Student: The site has a tyrosine on a loop, right beside an aspartate. It belongs to a PRC-barrel domain-containing protein from Methanobacteriaceae, and the binder is a nanobody.

The target sequence is MKVTDFLGKRVVDRKAIEIGKVDDLIIEPETAMIKGIVISTGDFGLRRTDLFITPSQIEEVGDYVLLKNEKSDIREVKDSDLE

The starting nanobody is EVQLQASGGGFVQPGGSLRLSCAASGYLGSFLAMGWFRQAPGKEREFVSAITLLSRVVTYYADSVKGRFTISRDNSKNTVYLQMNSLRAEDTATYYCAPLRNILDIDNLDKIEYWGQGTQVTVSS

A model of the two together, with the target as the first chain:
Amino acid sequence: MKVTDFLGKRVVDRKAIEIGKVDDLIIEPETAMIKGIVISTGDFGLRRTDLFITPSQIEEVGDYVLLKNEKSDIREVKDSDLE
Amino acid sequence: EVQLQASGGGFVQPGGSLRLSCAASGYLGSFLAMGWFRQAPGKEREFVSAITLLSRVVTYYADSVKGRFTISRDNSKNTVYLQMNSLRAEDTATYYCAPLRNILDIDNLDKIEYWGQGTQVTVSS
Repeated sequence: MKVTDFLGKRVVDRKAIEIGKVDDLIIEPETAMIKGIVISTGDFGLRRTDLFITPSQIEEVGDYVLLKNEKSDIREVKDSDLE
Repeated sequence: EVQLQASGGGFVQPGGSLRLSCAASGYLGSFLAMGWFRQAPGKEREFVSAITLLSRVVTYYADSVKGRFTISRDNSKNTVYLQMNSLRAEDTATYYCAPLRNILDIDNLDKIEYWGQGTQVTVSS
């Protein structure tokens, strides 16, 4: 799957509650590894409500990204995640 | 465009059973779930049951129907079913199916874009 096709996909939790969209990928360039995925809740302003997942939290990718976890188990992005 | 056809309604005595079907045509890929709703004469349309269209099957039920109604789906036919058992007079209504972009739309019916034609269920002694 191309990264441009993955970005913007709607993300749903284990209970099919939509929690946001795929906003960005955090990669390790030397290994081409995906370290994390940033989920935007779509809110304007400070954007401190973005969520962070690892690839292991994905159950399925189709028209939606289905997660193994409920929203309450998904943490917010930290500045250290973006480095 | 999505088109929905609800069927399977009829007349039944209290304690009886009916099985409703909702056949969808058109593209459903942007929708997360399919819901059943009902409207009795003089009342607002209300949520009955929902089932996800994702690989993970998750079901939801209104408290008034839990234990009596079972929602299911057949992915090969784009059809969702509602098995209604132990029917009561208060279940009398027109039953509608609708695709849901968000599961929380069960609490906000104004967000629902497409409604199927309803099928009448009448429970009478």

How do they meet?

Tutor: That tyrosine is the target's Y64, numbering each chain sequentially, with no antibody scheme. The binder's CDR1 lies against it and D63. CDR2 reaches the target's A16, L66, R14, E59 and E60, while CDR3 meets R10 and I17. All structures and binding effects here are model predictions, and experiments might show otherwise. Each mutant is compared with the template, the best design so far.

Student: Take F31D with R56K. The binder's F31, in CDR1, grazes Y64. Its R56, in CDR2, forms a salt bridge with E59 and lies against the like-charged R14. What happens?

Tutor: The pair is predicted to be damaging, and the mutant has no reliable placement on the target. Losing an aromatic ring or shortening the reach to E59 could matter, but the effects cannot be separated.

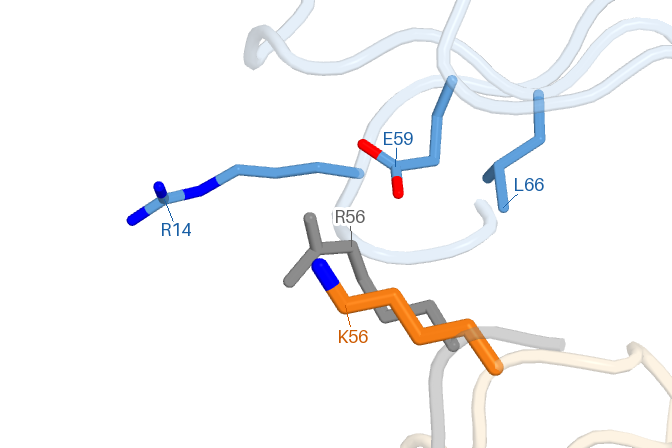
R56K beside the target's R14, E59 and L66, with the old side chain gray, the new one orange and target residues blue, as in all the close-ups. The close-ups each come from a single predicted structure, whose polar contacts are dashed; the description keeps to bonds found in a majority of the models.

Student: What about L54E? This CDR2 leucine rests on the target's A16 and L66.

Tutor: The modelled interface deteriorates sharply, and no convincing pose remains. Those partners are nonpolar, so a carboxylate would probably give up its water without gaining a compensating interaction.

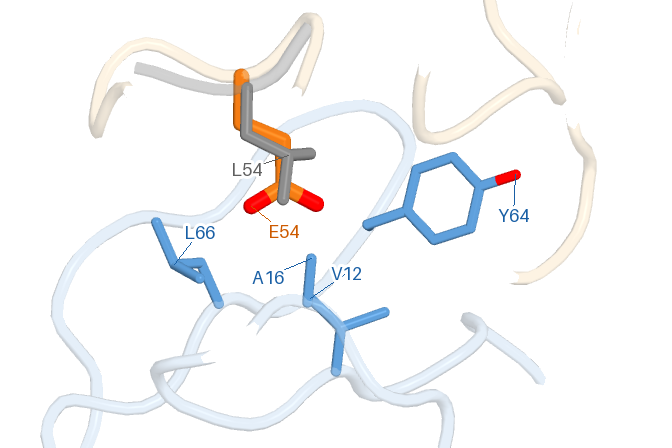
L54E, with the mutant laid onto the earlier design's pose, near the target's V12, A16, Y64 and L66.

Student: In CDR1, L32 touches the target's V12 and Y64. How does L32V fare?

Tutor: It is predicted to be strongly advantageous and becomes the template. Valine keeps both partners and adds A16. Elsewhere, the binder's Y27 settles against D63, S55 hydrogen-bonds to E59, and N102 to the backbone of E18, although S30 loses its backbone bond to Y64. The shorter side chain may let the loops seat more snugly.

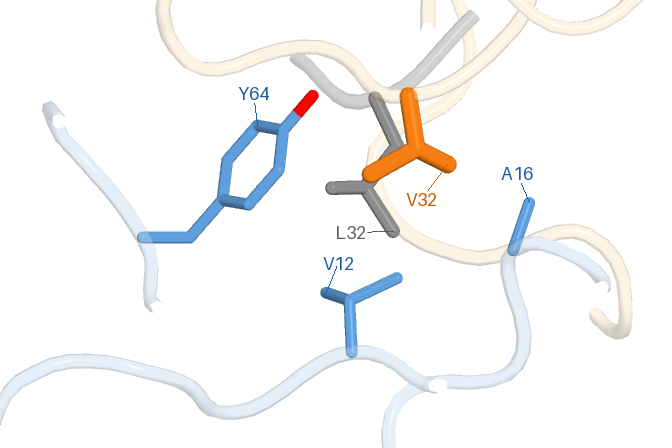
L32V with the target's V12, A16 and Y64.

Student: The binder's Y27, also in CDR1, both leans on D63 and hydrogen-bonds to it. What does Y27D do?

Tutor: It is predicted to be tolerated, with no clear gain, so the template stays. The aspartate puts a like charge near D63, but the binder's S30 gains a backbone hydrogen bond to that residue, which may offset the loss.

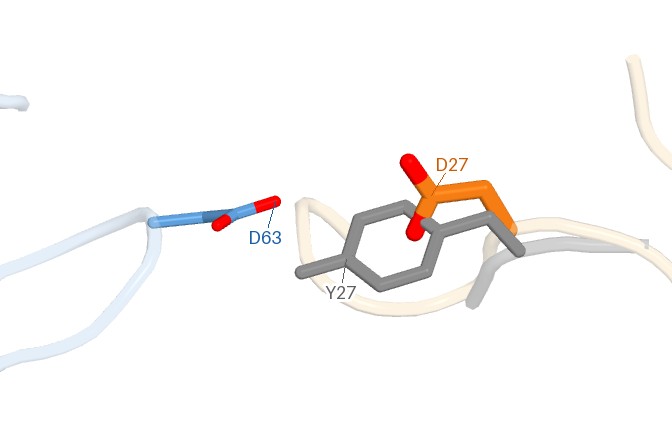
Y27D next to the target's D63.

Student: In CDR3, I103 makes a backbone-to-backbone hydrogen bond with the target's A16 and nestles against A16 and I17. And I103V?

Tutor: The modelled interface deteriorates, so isoleucine stays. Valine retains the bond and both partners, so the contacts do not explain the result. Perhaps the missing carbon leaves a looser fit.

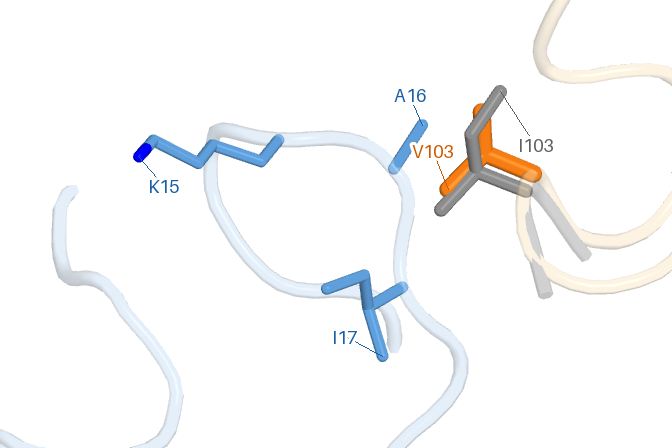
I103V alongside the target's K15, A16 and I17.

Student: Its neighbour L104 also lies against the target's I17. What comes of L104F?

Tutor: That is predicted to be severely damaging, leaving the binder without a trustworthy pose. Both side chains are hydrophobic, so shape is the likelier issue: a broad, rigid ring may not fit where leucine does.

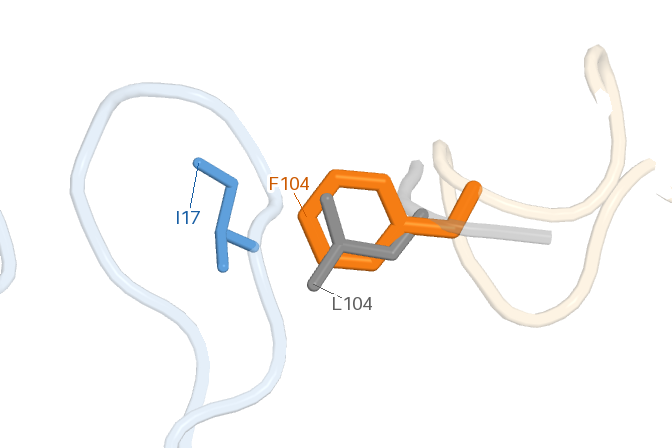
L104F near the target's I17.

Student: Back in CDR2, T52 only brushes the target's A16. What about T52V?

Tutor: The modelled interface deteriorates greatly, and the binder can no longer be placed with confidence. So faint a contact does not account for that. Valine is about the same size but lacks the hydroxyl, which might support the binder's own loop.

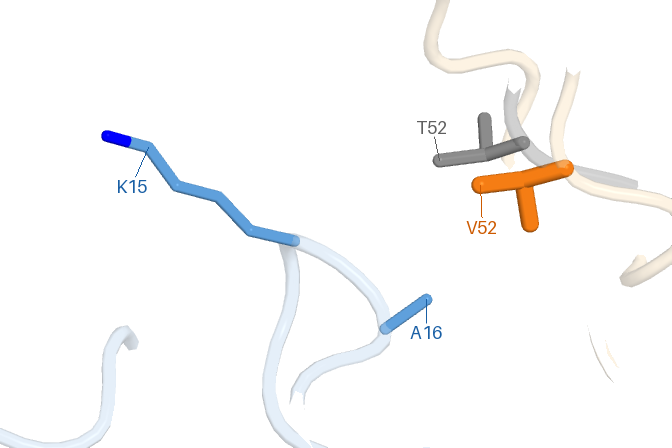
T52V near the target's K15 and A16.

Student: Consider S30N with R101Y. Both binder residues hydrogen-bond to the target's R10 through backbone. S30, in CDR1, also touches D63, and R101, in CDR3, brings its positive charge close to R10.

Tutor: Together they are predicted to be tolerated, and the template is unchanged. Both backbone bonds survive. N30 keeps the D63 contact and adds a hydrogen bond to R10, Y101 lies against R10, and the binder's F31 gains a backbone bond to Y64. Extra contacts evidently need not give a better prediction, though opposing effects could be hidden in the pair.

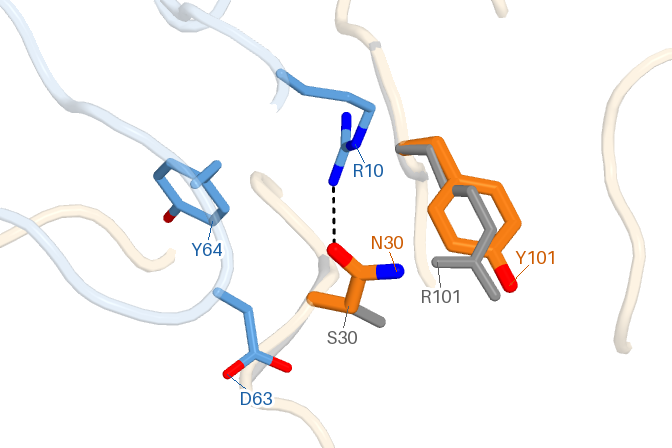
S30N and R101Y with the target's R10, D63 and Y64.

Student: How about S55A with L104D? The CDR2 serine hydrogen-bonds to the target's E59, and the CDR3 leucine covers I17.

Tutor: This mutant is predicted to be damaging and is set aside. A55 and D104 each make only slight contact with the old partner. Alanine has no hydroxyl to donate, and aspartate is a poor match for a nonpolar side chain, so either could be responsible.

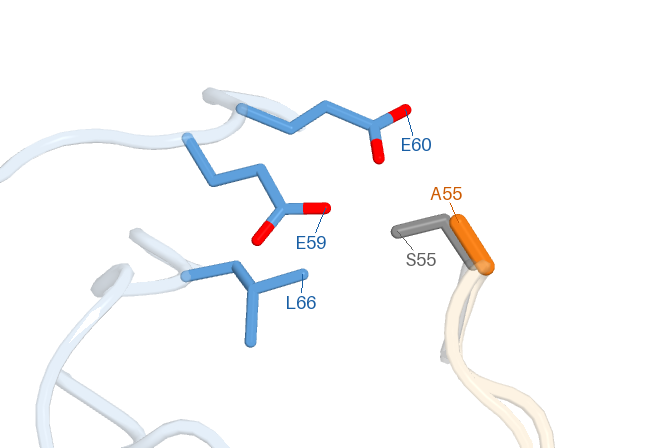
S55A near the target's E59, E60 and L66.

Student: G29 in CDR1 skims the target's D63 and Y64. What follows from G29Y?

Tutor: The modelled interface deteriorates substantially, so glycine stays. The tyrosine does rest on D63, but the binder's Y27 no longer leans on that residue, V32 loses V12, and S55 loses its bond to E59. The bulky ring seems to shift the binder at the expense of other contacts.

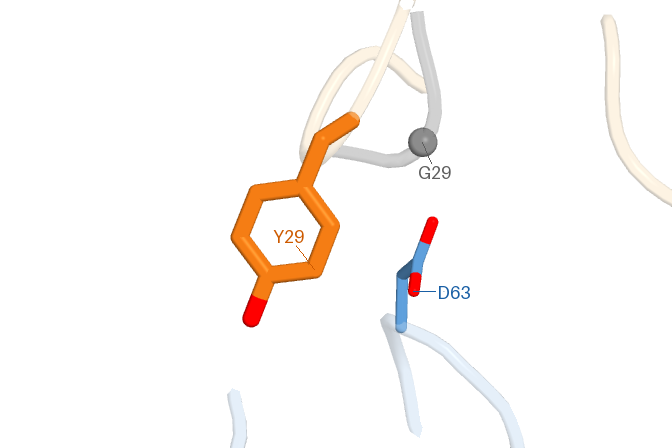
G29Y by the target's D63, with the old binder laid onto the new pose.

Student: Take R56I with I106R. The binder's R56 still bridges to E59 while sitting near R14, and I106, in CDR3, has no lasting contact with the target.

Tutor: The combination is predicted to be advantageous, and both substitutions enter the template. I56 lies against R14, whereas R106 makes no consistent contact either. The binder's F31 gains a backbone bond to Y64, and S55 loses its bond to E59. Replacing repulsion from R14 with nonpolar contact may outweigh the lost salt bridge, but neither substitution is tested alone.

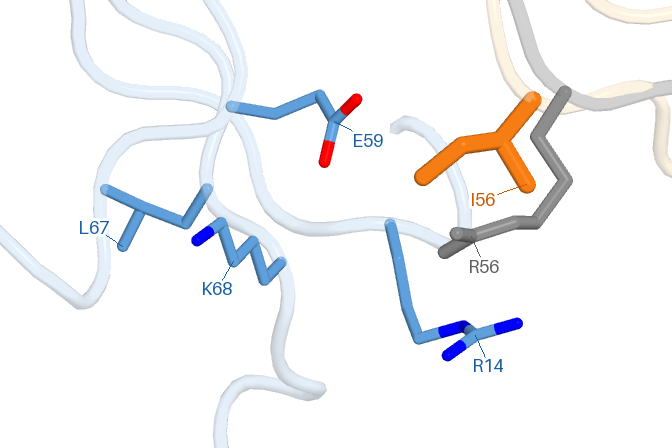
R56I among the target's R14, E59, L67 and K68.

Student: The binder's L54 now touches A16, Y64 and L66. What does L54F do?

Tutor: The modelled interface improves, and F54 is carried forward. The ring keeps those partners and also reaches the target's R14. It probably covers this patch more fully while staying nonpolar, which also fits the poor result with glutamate.

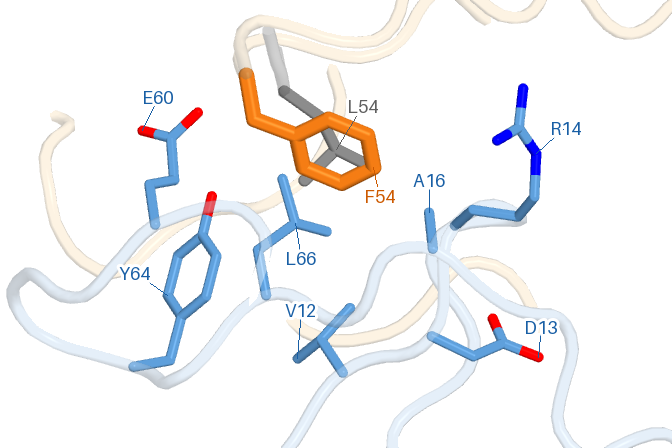
L54F with the target's V12, D13, R14, A16, E60, Y64 and L66.

Student: And G29E, at the binder glycine that lightly touches D63 and Y64?

Tutor: It is predicted to be tolerated, with no real advantage, so the template keeps glycine. E29 rests against D63 despite their like charges. Glycine is therefore not essential here, and a flexible side chain may adjust where tyrosine's ring could not, although the templates differ.

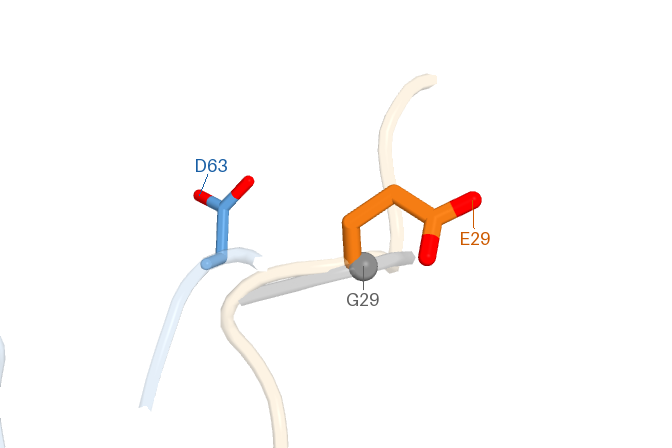
G29E beside the target's D63.

Student: What about V32L with F54L, restoring both leucines? The binder's V32 contacts V12, A16 and Y64, while F54 contacts R14, A16, Y64 and L66.

Tutor: The mutant is predicted to be highly damaging and is dropped. L32 keeps the same partners, but L54 no longer reaches R14. The binder's I56 also loses R14, and Y27 and S30 no longer lean on D63. The fit appears to loosen across both CDR1 and CDR2.

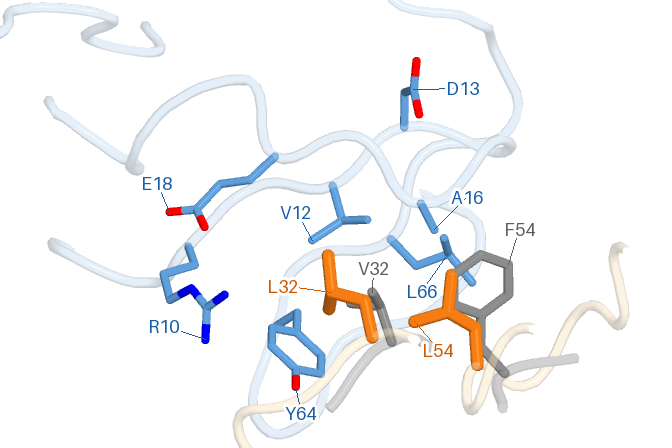
F54L and V32L with the target's R10, V12, D13, A16, E18, Y64 and L66.

Student: And V32L alone, replacing the valine that sits against V12, A16 and Y64?

Tutor: The modelled interface deteriorates, though less than with both leucines, which suggests that each position matters. Valine stays. L32 touches the same residues, but the binder's N102 loses its hydrogen bond and other contact with E18, and L104 loses I17. The longer side chain may hold CDR3 away from the target.

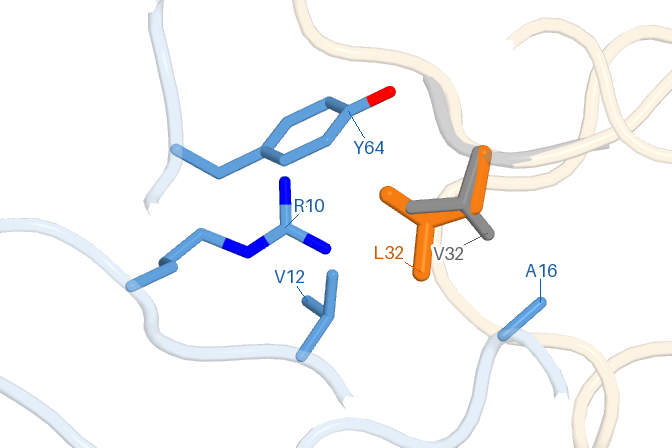
V32L near the target's R10, V12, A16 and Y64.

Student: Consider F54G with I56V in CDR2. The phenylalanine spans R14, A16, Y64 and L66, and the isoleucine meets R14, E59 and L66.

Tutor: That is predicted to be very damaging, with no dependable pose, so the template stands. Both substitutions remove nonpolar surface, and glycine may also loosen the loop. Losing the ring is the more drastic change, but their shares cannot be told apart.

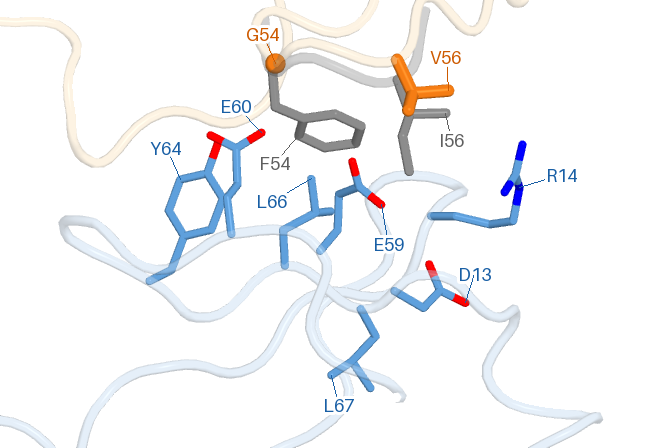
F54G and I56V, with the mutant laid onto the earlier design's pose, near the target's D13, R14, E59, E60, Y64, L66 and L67.

Student: Which design is best overall?

Tutor: The template carrying L32V, L54F, R56I and I106R. It is predicted to be far better than the start, and its interface is modelled with confidence.

Its sequence is EVQLQASGGGFVQPGGSLRLSCAASGYLGSFVAMGWFRQAPGKEREFVSAITLFSIVVTYYADSVKGRFTISRDNSKNTVYLQMNSLRAEDTATYYCAPLRNILDRDNLDKIEYWGQGTQVTVSS

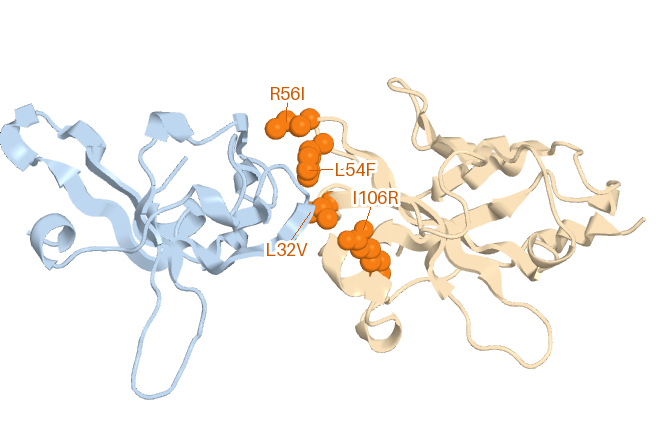
The whole final complex, with the target pale blue, the binder pale orange and the side chains that differ from the start as orange spheres.

Student: So what does this target want from a binder?

Tutor: The predictions favor well-fitted nonpolar side chains over the target's V12, A16, Y64 and L66: a compact valine at binder position 32 and a larger phenylalanine at 54. Isoleucine at 56 appears to suit R14, though its gain comes only together with R106. Against the target's I17, they favor isoleucine at 103 and leucine at 104.

Hydrogen bonds surround these contacts, from the binder's Y27 to D63, F31 to Y64, S55 to E60, S30 and R101 to R10, and Y60, N102 and I103 to the target's backbone. Binder positions 27, 30 and 101 accept the changes tried, and 29 accepts glutamate.

The predictions argue against a negative charge at 54, rings at 29 or 104, leucine at 32, valine at 103, and shrinking 54 and 56 together. They also favor keeping threonine at 52, even though it hardly meets the target.